# Supplementary Note: Antibody Fv Variants Against Mouse Cryptochrome-1

The target is the photolyase/cryptochrome alpha/beta domain of Cryptochrome-1 from *Mus musculus*.

Target sequence: VNAVHWFRKGLRLHDNPALKECIQGADTIRCVYILDPWFAGSSNVGINRWRFLLQCLEDLDANLRKLNSRLFVIRGQPADVFPRLFKEWNITKLSIEYDSEPFGKERDAAIKKLATEAGVEVIVRISHTL

Starting design, numbered sequentially along each chain: VH: QVQLQESGPGLVAPSQSLSITCTVSGFSLTKKQVNWVRQPPGKGLEWLGMIEYGGNTEYNSALKSRLSISKDNSKSQVFLKMNSLHTDDTARYYCARQFLQFLDYWGQGTTLTVSS VL: DIVLTQSPASLSASVGETVTITCRASGNIFNNVAWYQQKQGKSPQLLVYYVDILEDGVPSRFSGSGSGTQYSLKINSLQPEDFGSYYCQHDDFDSLTFGGGTKLEIK

This is the structural model for those sequences.
Amino acid sequence: VNAVHWFRKGLRLHDNPALKECIQGADTIRCVYILDPWFAGSSNVGINRWRFLLQCLEDLDANLRKLNSRLFVIRGQPADVFPRLFKEWNITKLSIEYDSEPFGKERDAAIKKLATEAGVEVIVRISHTL
Amino acid sequence: QVQLQESGPGLVAPSQSLSITCTVSGFSLTKKQVNWVRQPPGKGLEWLGMIEYGGNTEYNSALKSRLSISKDNSKSQVFLKMNSLHTDDTARYYCARQFLQFLDYWGQGTTLTVSS
Amino acid sequence: DIVLTQSPASLSASVGETVTITCRASGNIFNNVAWYQQKQGKSPQLLVYYVDILEDGVPSRFSGSGSGTQYSLKINSLQPEDFGSYYCQHDDFDSLTFGGGTKLEIK
């Protein structure tokens, strides 16, 4: 089983039920963060908030490397990125934390459709201790 | 205020070994990764290898048998060793700090000439 | 291993012109592309990363584009300080790969 865990807002290893389940069931796991076009270019987001995000991603990568893994930071739209990842990485499982916001729900529904079309099982879990 | 500076022997005979030191400041080697890159005269950039936060290394597969990268976190130093030198190893050698998947700060580089 | 092929290998242009440099990858590199500028006698400097994100302090006349296996760096209205060599780069998990370079010369 080749799995991907997609980090969105929970940039942490602890108290992450989706990640924990993904790890327990997979032969390989790759952790991905998708750098949204709206966030790219400091003019759309304050320079300090942008720098803070990048530092958080670097810290997450460092923690993942302690577990012999790494963070894959990929620039693009999720709907463009995931079909390529599913194919190139031979992915069969996608793990995410539930996102209750309307935009997140629409995005996740679109990604679940693409995953179904590629034969990828989607695991969604809720984190209550955030 | 981030700085990297390479120092090495300058001139080395064929078949001998190279040792280059990268001294860094403005960041910690426990929190940033460092790469080695070389550039032969008039030619392009060639990645040699890297050492990550915890000391694990990766190397250019074509050169792996001759390369060793190590570091001393307390001295803020990264070391490149290359064995069995030949004249094609003549180049400028750089160390560079890694930011995610890219090299955001580079040293000035140090020139190695391999000649009889 | 991913091979990055840059074109052209060299390019002559005048101040004020617009130039484009291309980088082709031998396989899918997932927008994990950076561009470096190297002025004569100096170290490379990061210019663009993740295809089109400018490093802090880089003039807006520089722009990146591309997807899949083909990527470009465009320099609008060339200035005297823009002449030098340009390299594309990809990080393939456990290794970094540079393109062969493009030397941008005046005239």

Structures and binding effects in this note are computed inferences, not experimental observations.

## Light chain, F to E at position 30

The first parent is the starting design. Its light F30, in CDR-L1, packs on target R84, L85 and E88. The mutation replaces this aromatic ring with an acid.

The F30E candidate is predicted to bind the target much less tightly than the parent, which is retained. The model places E30 without confidence, so no new contacts can be read. A likely reason is that a charged side chain cannot replace the ring's packing, and E88 is itself acidic.

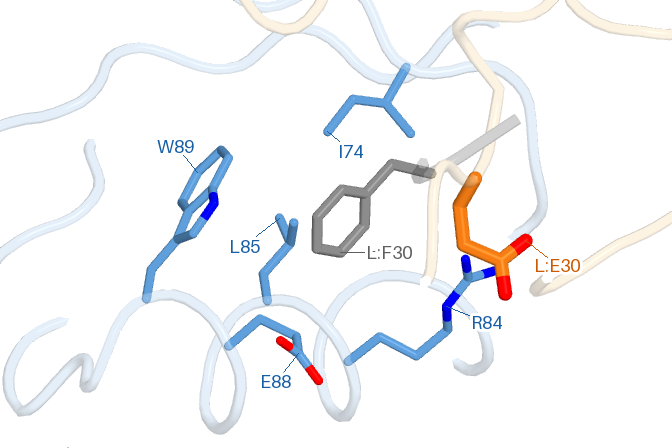
Light F30E, with the old side chain in gray, the new one in orange and target residues I74, R84, L85, E88 and W89 in blue. In every panel, a dashed line is a polar contact in that particular model; the description keeps to bonds found in a majority of the models.

## Light chain, I to T at position 53

Light I53, in CDR-L2, packs on target A40 and W50. The mutation introduces a smaller, more polar residue.

With T53 in place, the binder is predicted to underperform the parent, which stays. The binder settles into a different pose, where T53 packs on target E88 and W89 and hydrogen-bonds to W89. The loss of hydrophobic surface probably outweighs the new polar contact.

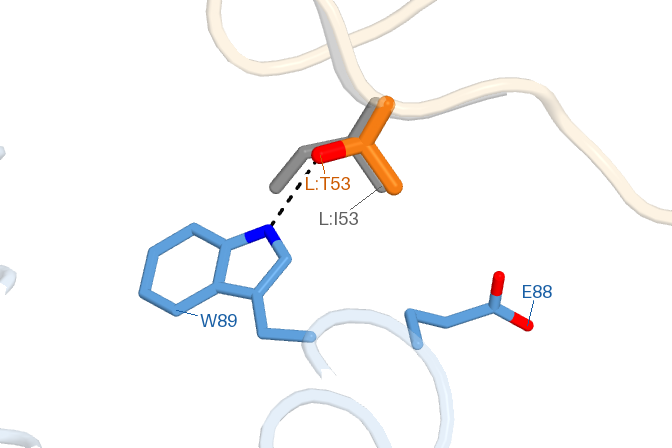
Light I53T, with the old binder laid onto the new pose, beside target residues E88 and W89.

## Light chain, N to Y at position 28 and F to V at position 93

Two mutations arrive together. Light N28, in CDR-L1, only grazes target R84. Light F93, in CDR-L3, packs on target F72 and W89, and its backbone hydrogen-bonds to R70.

Predicted binding by this candidate surpasses that of the parent, and it becomes the new parent. Y28 now packs on R84, while V93 keeps the backbone hydrogen bond but loses the ring's packing. Heavy E52 also gains a salt bridge with target R65. The larger Y28 may help through its added contact, but the two mutations are not separated.

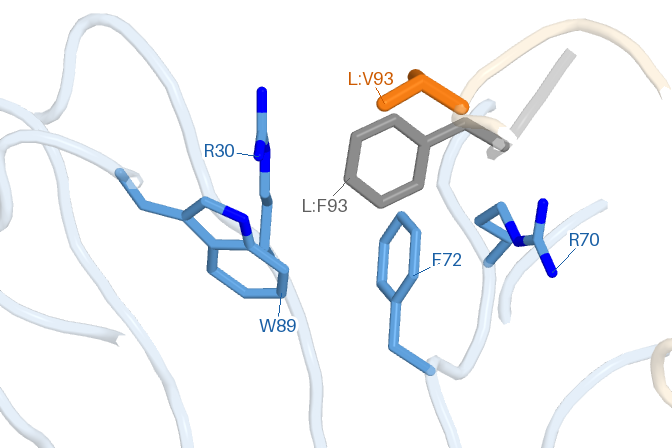
Light F93V, shown with target residues R30, R70, F72 and W89.

## Heavy chain, L to G at position 100; light chain, Y to R at 49, Y to T at 50 and D to E at 56

Heavy L100, in CDR-H3, packs on target L57 and E58. Light Y49, a framework residue, packs on and hydrogen-bonds to target W50. Light Y50 packs on V73 and R75, and light D56 forms a salt bridge with R51; both sit in CDR-L2.

Assuming the binder acquires all four mutations, the complex is predicted to be far less stable, and the parent is kept. None of the new residues is placed reliably. Three of the four changes remove hydrophobic or aromatic surface, which may contribute, though no single one can be blamed.

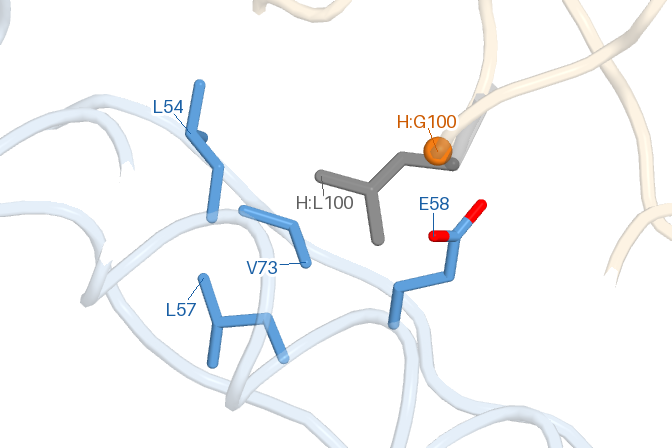
Heavy L100G, laid onto the earlier design's pose, near target residues L54, L57, E58 and V73.

## Heavy chain, Q to N at position 33

Heavy Q33, in CDR-H1, packs on target R65 and hydrogen-bonds to it. Asparagine carries the same amide on a shorter side chain.

Computed for Q33N: much weaker binding to the target, so the parent remains. N33 makes only slight contact with R65. Elsewhere, heavy Y53 loses its hydrogen bond to D61 and light V93 loses its backbone hydrogen bond to R70, though Y53 now packs on K66. The shorter side chain probably cannot reach R65 properly.

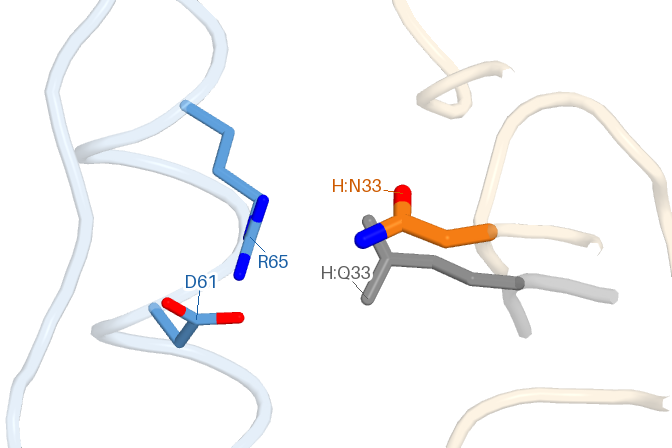
Heavy Q33N, shown with target residues D61 and R65.

## Heavy chain, F to N at position 99

Heavy F99, in CDR-H3, packs on target L54 and E58. The mutation exchanges its ring for a small polar amide.

With N99, predicted binding comes out much weaker than for the parent, which is unchanged. The new residue has no dependable placement. Asparagine is probably too polar to replace hydrophobic contact beside L54.

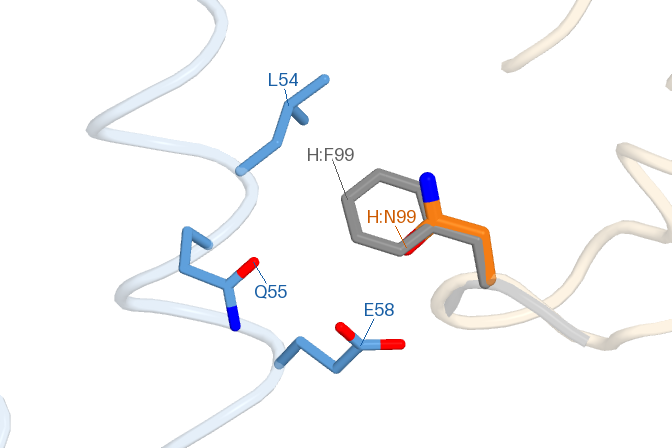
Heavy F99N, laid onto the earlier design's pose, near target residues L54, Q55 and E58.

## Heavy chain, L to I at position 100; light chain, D to S at position 56

Heavy L100 packs on target L57 and E58, and light D56 holds its salt bridge with R51. The first mutation changes only the side chain's branching; the second removes a charge.

The L100I and D56S candidate is predicted to bind the target much less tightly than the parent, which is retained. The pose shifts: I100 packs on target I74 instead, and S56 makes only marginal contact with E88. Uncharged serine cannot maintain the salt bridge, a plausible part of the loss, but the two effects are not isolated.

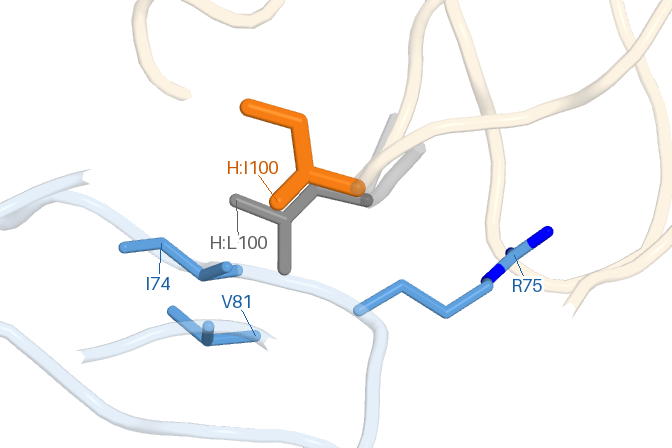
Heavy L100I, with the old binder laid onto the new pose, beside target residues I74, R75 and V81.

## Heavy chain, F to L at position 99

Heavy F99 still packs on target L54 and E58 in the parent. Leucine is smaller but remains hydrophobic.

With L99 in place, the binder is predicted to outperform the parent, and it takes over that role. L99 itself touches E58 only lightly, while heavy Y53 now packs on D61 as well. These contacts do not clearly explain the gain.

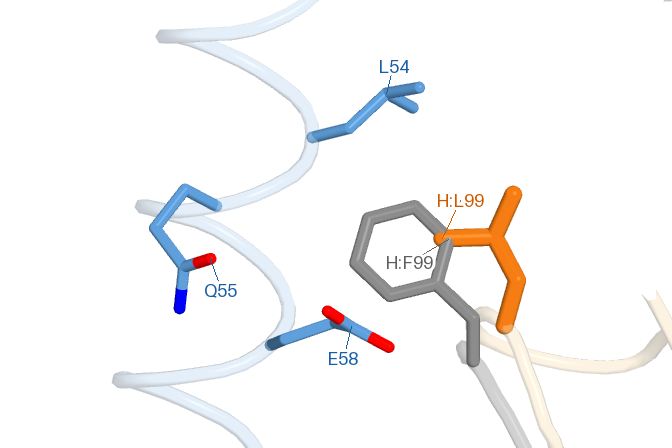
Heavy F99L, shown with target residues L54, Q55 and E58.

## Heavy chain, M to V at 50, Y to R at 53 and L to G at 100; light chain, F to K at 30

Heavy M50 and Y53 lie in CDR-H2. M50 grazes target R65, while Y53 hydrogen-bonds to D61 and packs on D61, A62 and R65. Heavy L100 packs on L57 and E58, with a backbone hydrogen bond to E58. Light F30 packs on I74, R84, L85 and E88.

Predicted binding by this candidate trails far behind that of the parent, which stays. R53 forms a salt bridge with D59 and K30 another with E88, while G100 keeps only its backbone hydrogen bond. Heavy Q33 loses its hydrogen bond to R65, and light D56 and D91 lose their salt bridges with R51 and R70. The new charge pairs probably do not repay the lost packing and polar contacts.

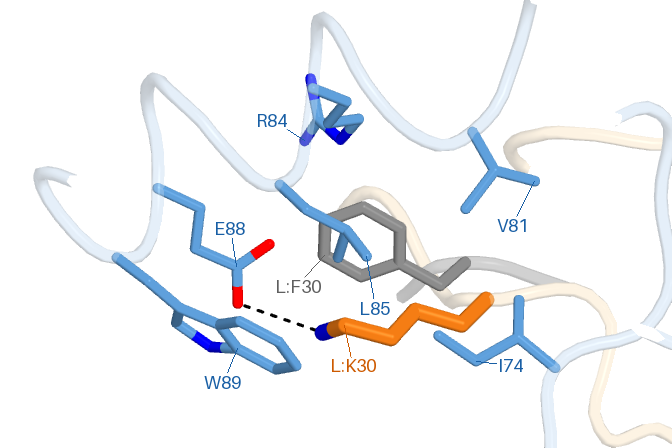
Light F30K, shown with target residues I74, V81, R84, L85, E88 and W89.

## Light chain, D to E at position 91

Light D91, in CDR-L3, forms a salt bridge with target R70. Glutamate keeps the charge on a longer side chain.

Assuming the binder acquires E91, the complex is predicted to be about as stable as before, and the parent is kept. E91 preserves the salt bridge, although light I53 loses its packing on A40. The retained negative charge likely accounts for the similarity.

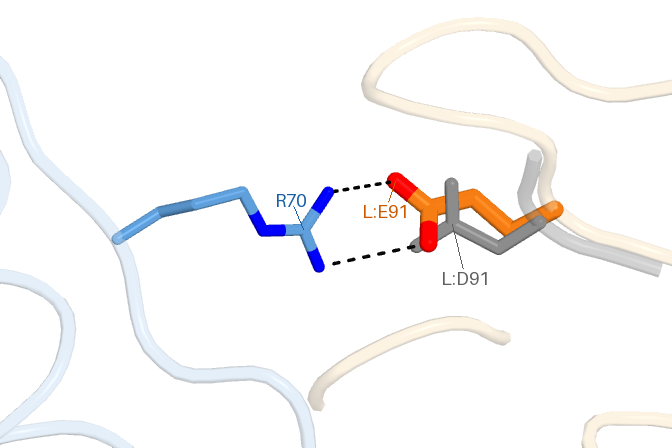
Light D91E, shown with target residue R70.

## Heavy chain, Y to L at 53 and L to Q at 99; light chain, F to Y at 30 and D to E at 94

Heavy Y53 hydrogen-bonds to target D61 and packs on D61, A62 and R65. Heavy L99 lightly touches E58. Light F30 packs on I74, R84, L85 and E88, and light D94, in CDR-L3, has no steady target contact.

Computed for this combination: weaker binding to the target, so the parent remains. L53 packs on A62, R65 and K66, Q99 packs on and hydrogen-bonds to E58, and Y30 adds hydrogen bonds to E88 and the backbone of R84. E94 still finds no steady contact. Leucine cannot make Y53's hydrogen bond to D61, which may matter, but the mutations are not separated.

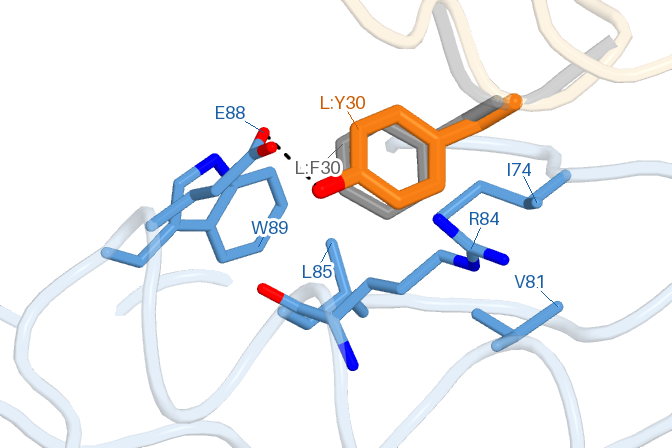
Light F30Y, shown with target residues I74, V81, R84, L85, E88 and W89.

## Heavy chain, Y to H at 53, L to F at 99 and Q to L at 101; light chain, D to G at 56

Heavy Y53 and L99 make the contacts just described. Heavy Q101, in CDR-H3, hydrogen-bonds to the backbone of target V73, and light D56 pairs with R51.

With all four mutations, predicted binding comes out much weaker than for the parent, which is unchanged. The model settles on no trustworthy placement for the new residues. Neither L101 nor G56 has a side chain able to restore the polar contact it replaces, a possible but unisolated cause.

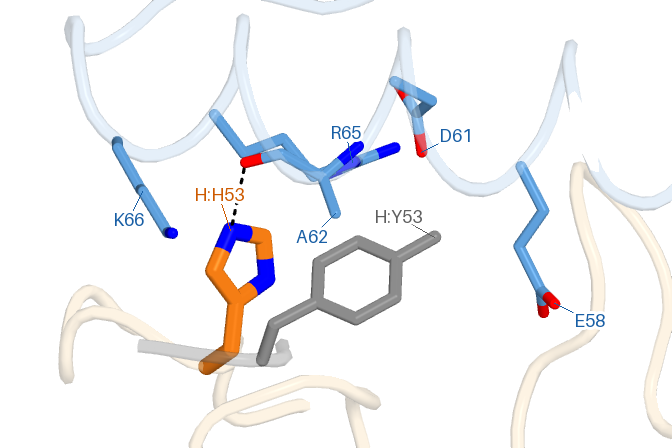
Heavy Y53H, shown with target residues E58, D61, A62, R65 and K66.

## Heavy chain, Q to M at position 33; light chain, Y to N at position 28

Heavy Q33 packs on and hydrogen-bonds to target R65; light Y28 packs on R84. The second mutation restores the starting residue.

This candidate is predicted to bind the target about as tightly as the parent, which is retained. M33 still packs on R65 without the hydrogen bond, and N28 only skims R84 and E88. Heavy L99 gains packing on E58, while Y53 loses packing on D61 and light I53 on A40. Methionine's length may preserve enough contact with R65.

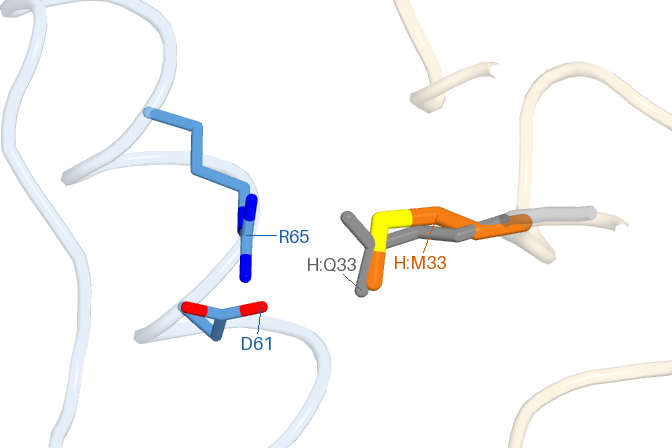
Heavy Q33M, shown with target residues D61 and R65.

## Heavy chain, Y to F at position 53; light chain, Y to H at position 28

Heavy Y53 hydrogen-bonds to target D61 and packs on D61, A62 and R65. Light Y28 packs on R84.

With F53 and H28 in place, the binder is predicted to underperform the parent, which stays. F53 packs on A62, R65 and K66 but loses the hydrogen bond; H28 packs on R84 and E88. Phenylalanine lacks tyrosine's hydroxyl, a likely contributor, though H28 could also play a part.

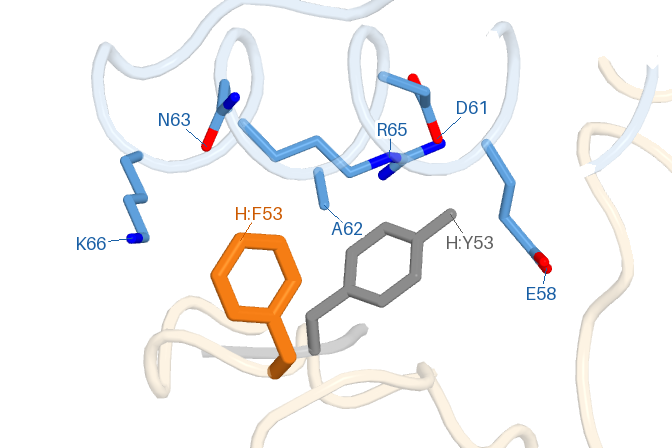
Heavy Y53F, shown with target residues E58, D61, A62, N63, R65 and K66.

## Heavy chain, E to L at 52; light chain, Y to W at 50, V to L at 51 and D to E at 91

Heavy E52, in CDR-H2, packs on target R65. In CDR-L2, light Y50 packs on L35, V73 and R75, with a backbone hydrogen bond to R75, while V51 has no steady contact. Light D91 pairs with R70.

Predicted binding by this candidate surpasses that of the parent, and it becomes the new parent. L52 still packs on R65, W50 extends its packing to target W50 and L54, L51 reaches R75, and E91 keeps its salt bridge. The larger hydrophobic surface probably helps. D91E alone changed little earlier, but the other three remain unseparated.

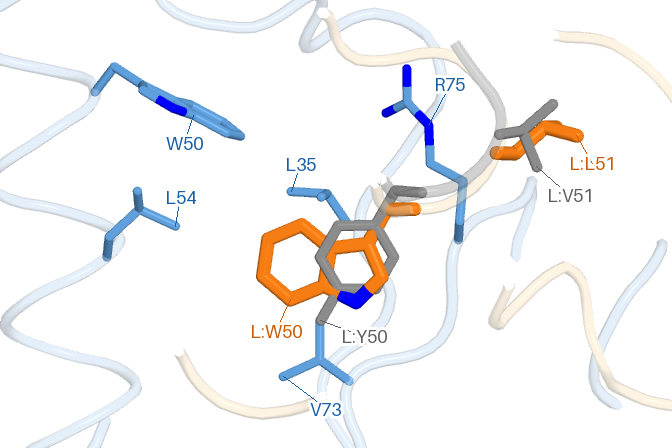
Light Y50W and V51L, shown with target residues L35, W50, L54, V73 and R75.

## Light chain, F to Y at position 30

Light F30 packs on target I74, R84, L85 and E88. Tyrosine retains the ring and adds a hydroxyl.

Assuming the binder acquires Y30, the complex is predicted to be about as stable as before, and the parent is kept. Y30 packs on R84, L85 and E88 and hydrogen-bonds to E88, while light I53 exchanges R75 for A40 and G41. Keeping the aromatic ring probably explains the similar result.

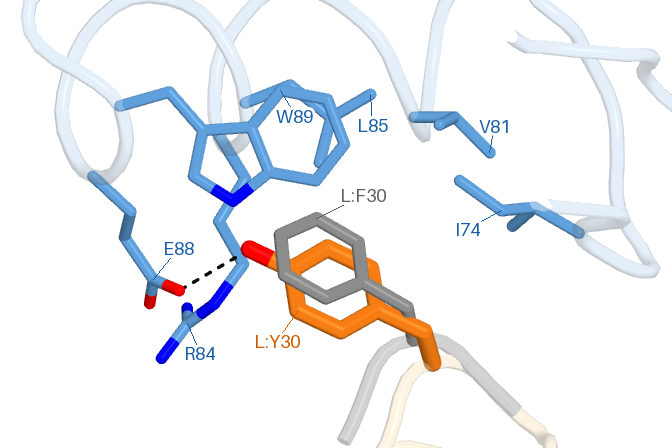
Light F30Y, shown with target residues I74, V81, R84, L85, E88 and W89.

## The final design

The overall best is the candidate carrying light N28Y, F93V, Y50W, V51L and D91E with heavy F99L and E52L. It is predicted to bind far more tightly than the starting design.

Final design: VH: QVQLQESGPGLVAPSQSLSITCTVSGFSLTKKQVNWVRQPPGKGLEWLGMILYGGNTEYNSALKSRLSISKDNSKSQVFLKMNSLHTDDTARYYCARQLLQFLDYWGQGTTLTVSS VL: DIVLTQSPASLSASVGETVTITCRASGYIFNNVAWYQQKQGKSPQLLVYWLDILEDGVPSRFSGSGSGTQYSLKINSLQPEDFGSYYCQHEDVDSLTFGGGTKLEIK

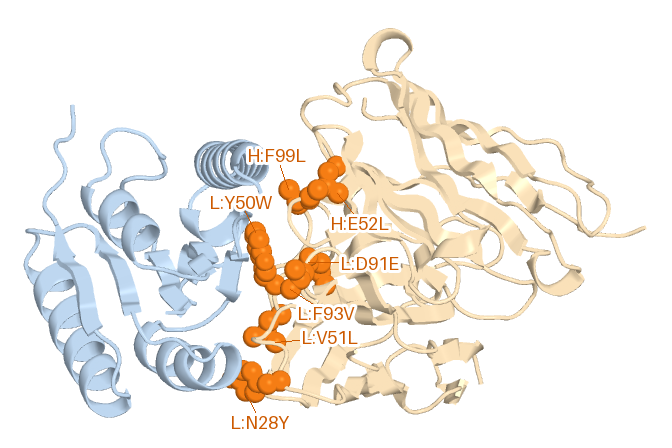
The whole final complex, with the target in pale blue, the binder in pale orange and the side chains that differ from the start as orange spheres.

## What this target wants from a binder

On the heavy chain, the predictions favor a long side chain at 33 that packs on target R65: methionine is tolerated alongside a second change, while asparagine is not. They favor tyrosine at 53, near D61, A62 and R65, since every replacement tried there accompanies a loss. At 99, leucine is preferred to phenylalanine, and asparagine is strongly disfavored. Leucine at 100 appears worth keeping beside L57 and E58, though its replacements were only tried in combinations.

On the light chain, position 30 wants an aromatic ring against R84, L85 and E88; phenylalanine and tyrosine are near equals, and glutamate is best avoided. Position 53 favors isoleucine over threonine. Tryptophan at 50 and leucine at 51 accompany a predicted gain beside V73 and R75, but share it with heavy L52.

The target's arginines reward acids: either aspartate or glutamate serves at light 91 against R70. Aspartate at light 56, facing R51, also looks worth retaining, although each of its replacements came with other mutations.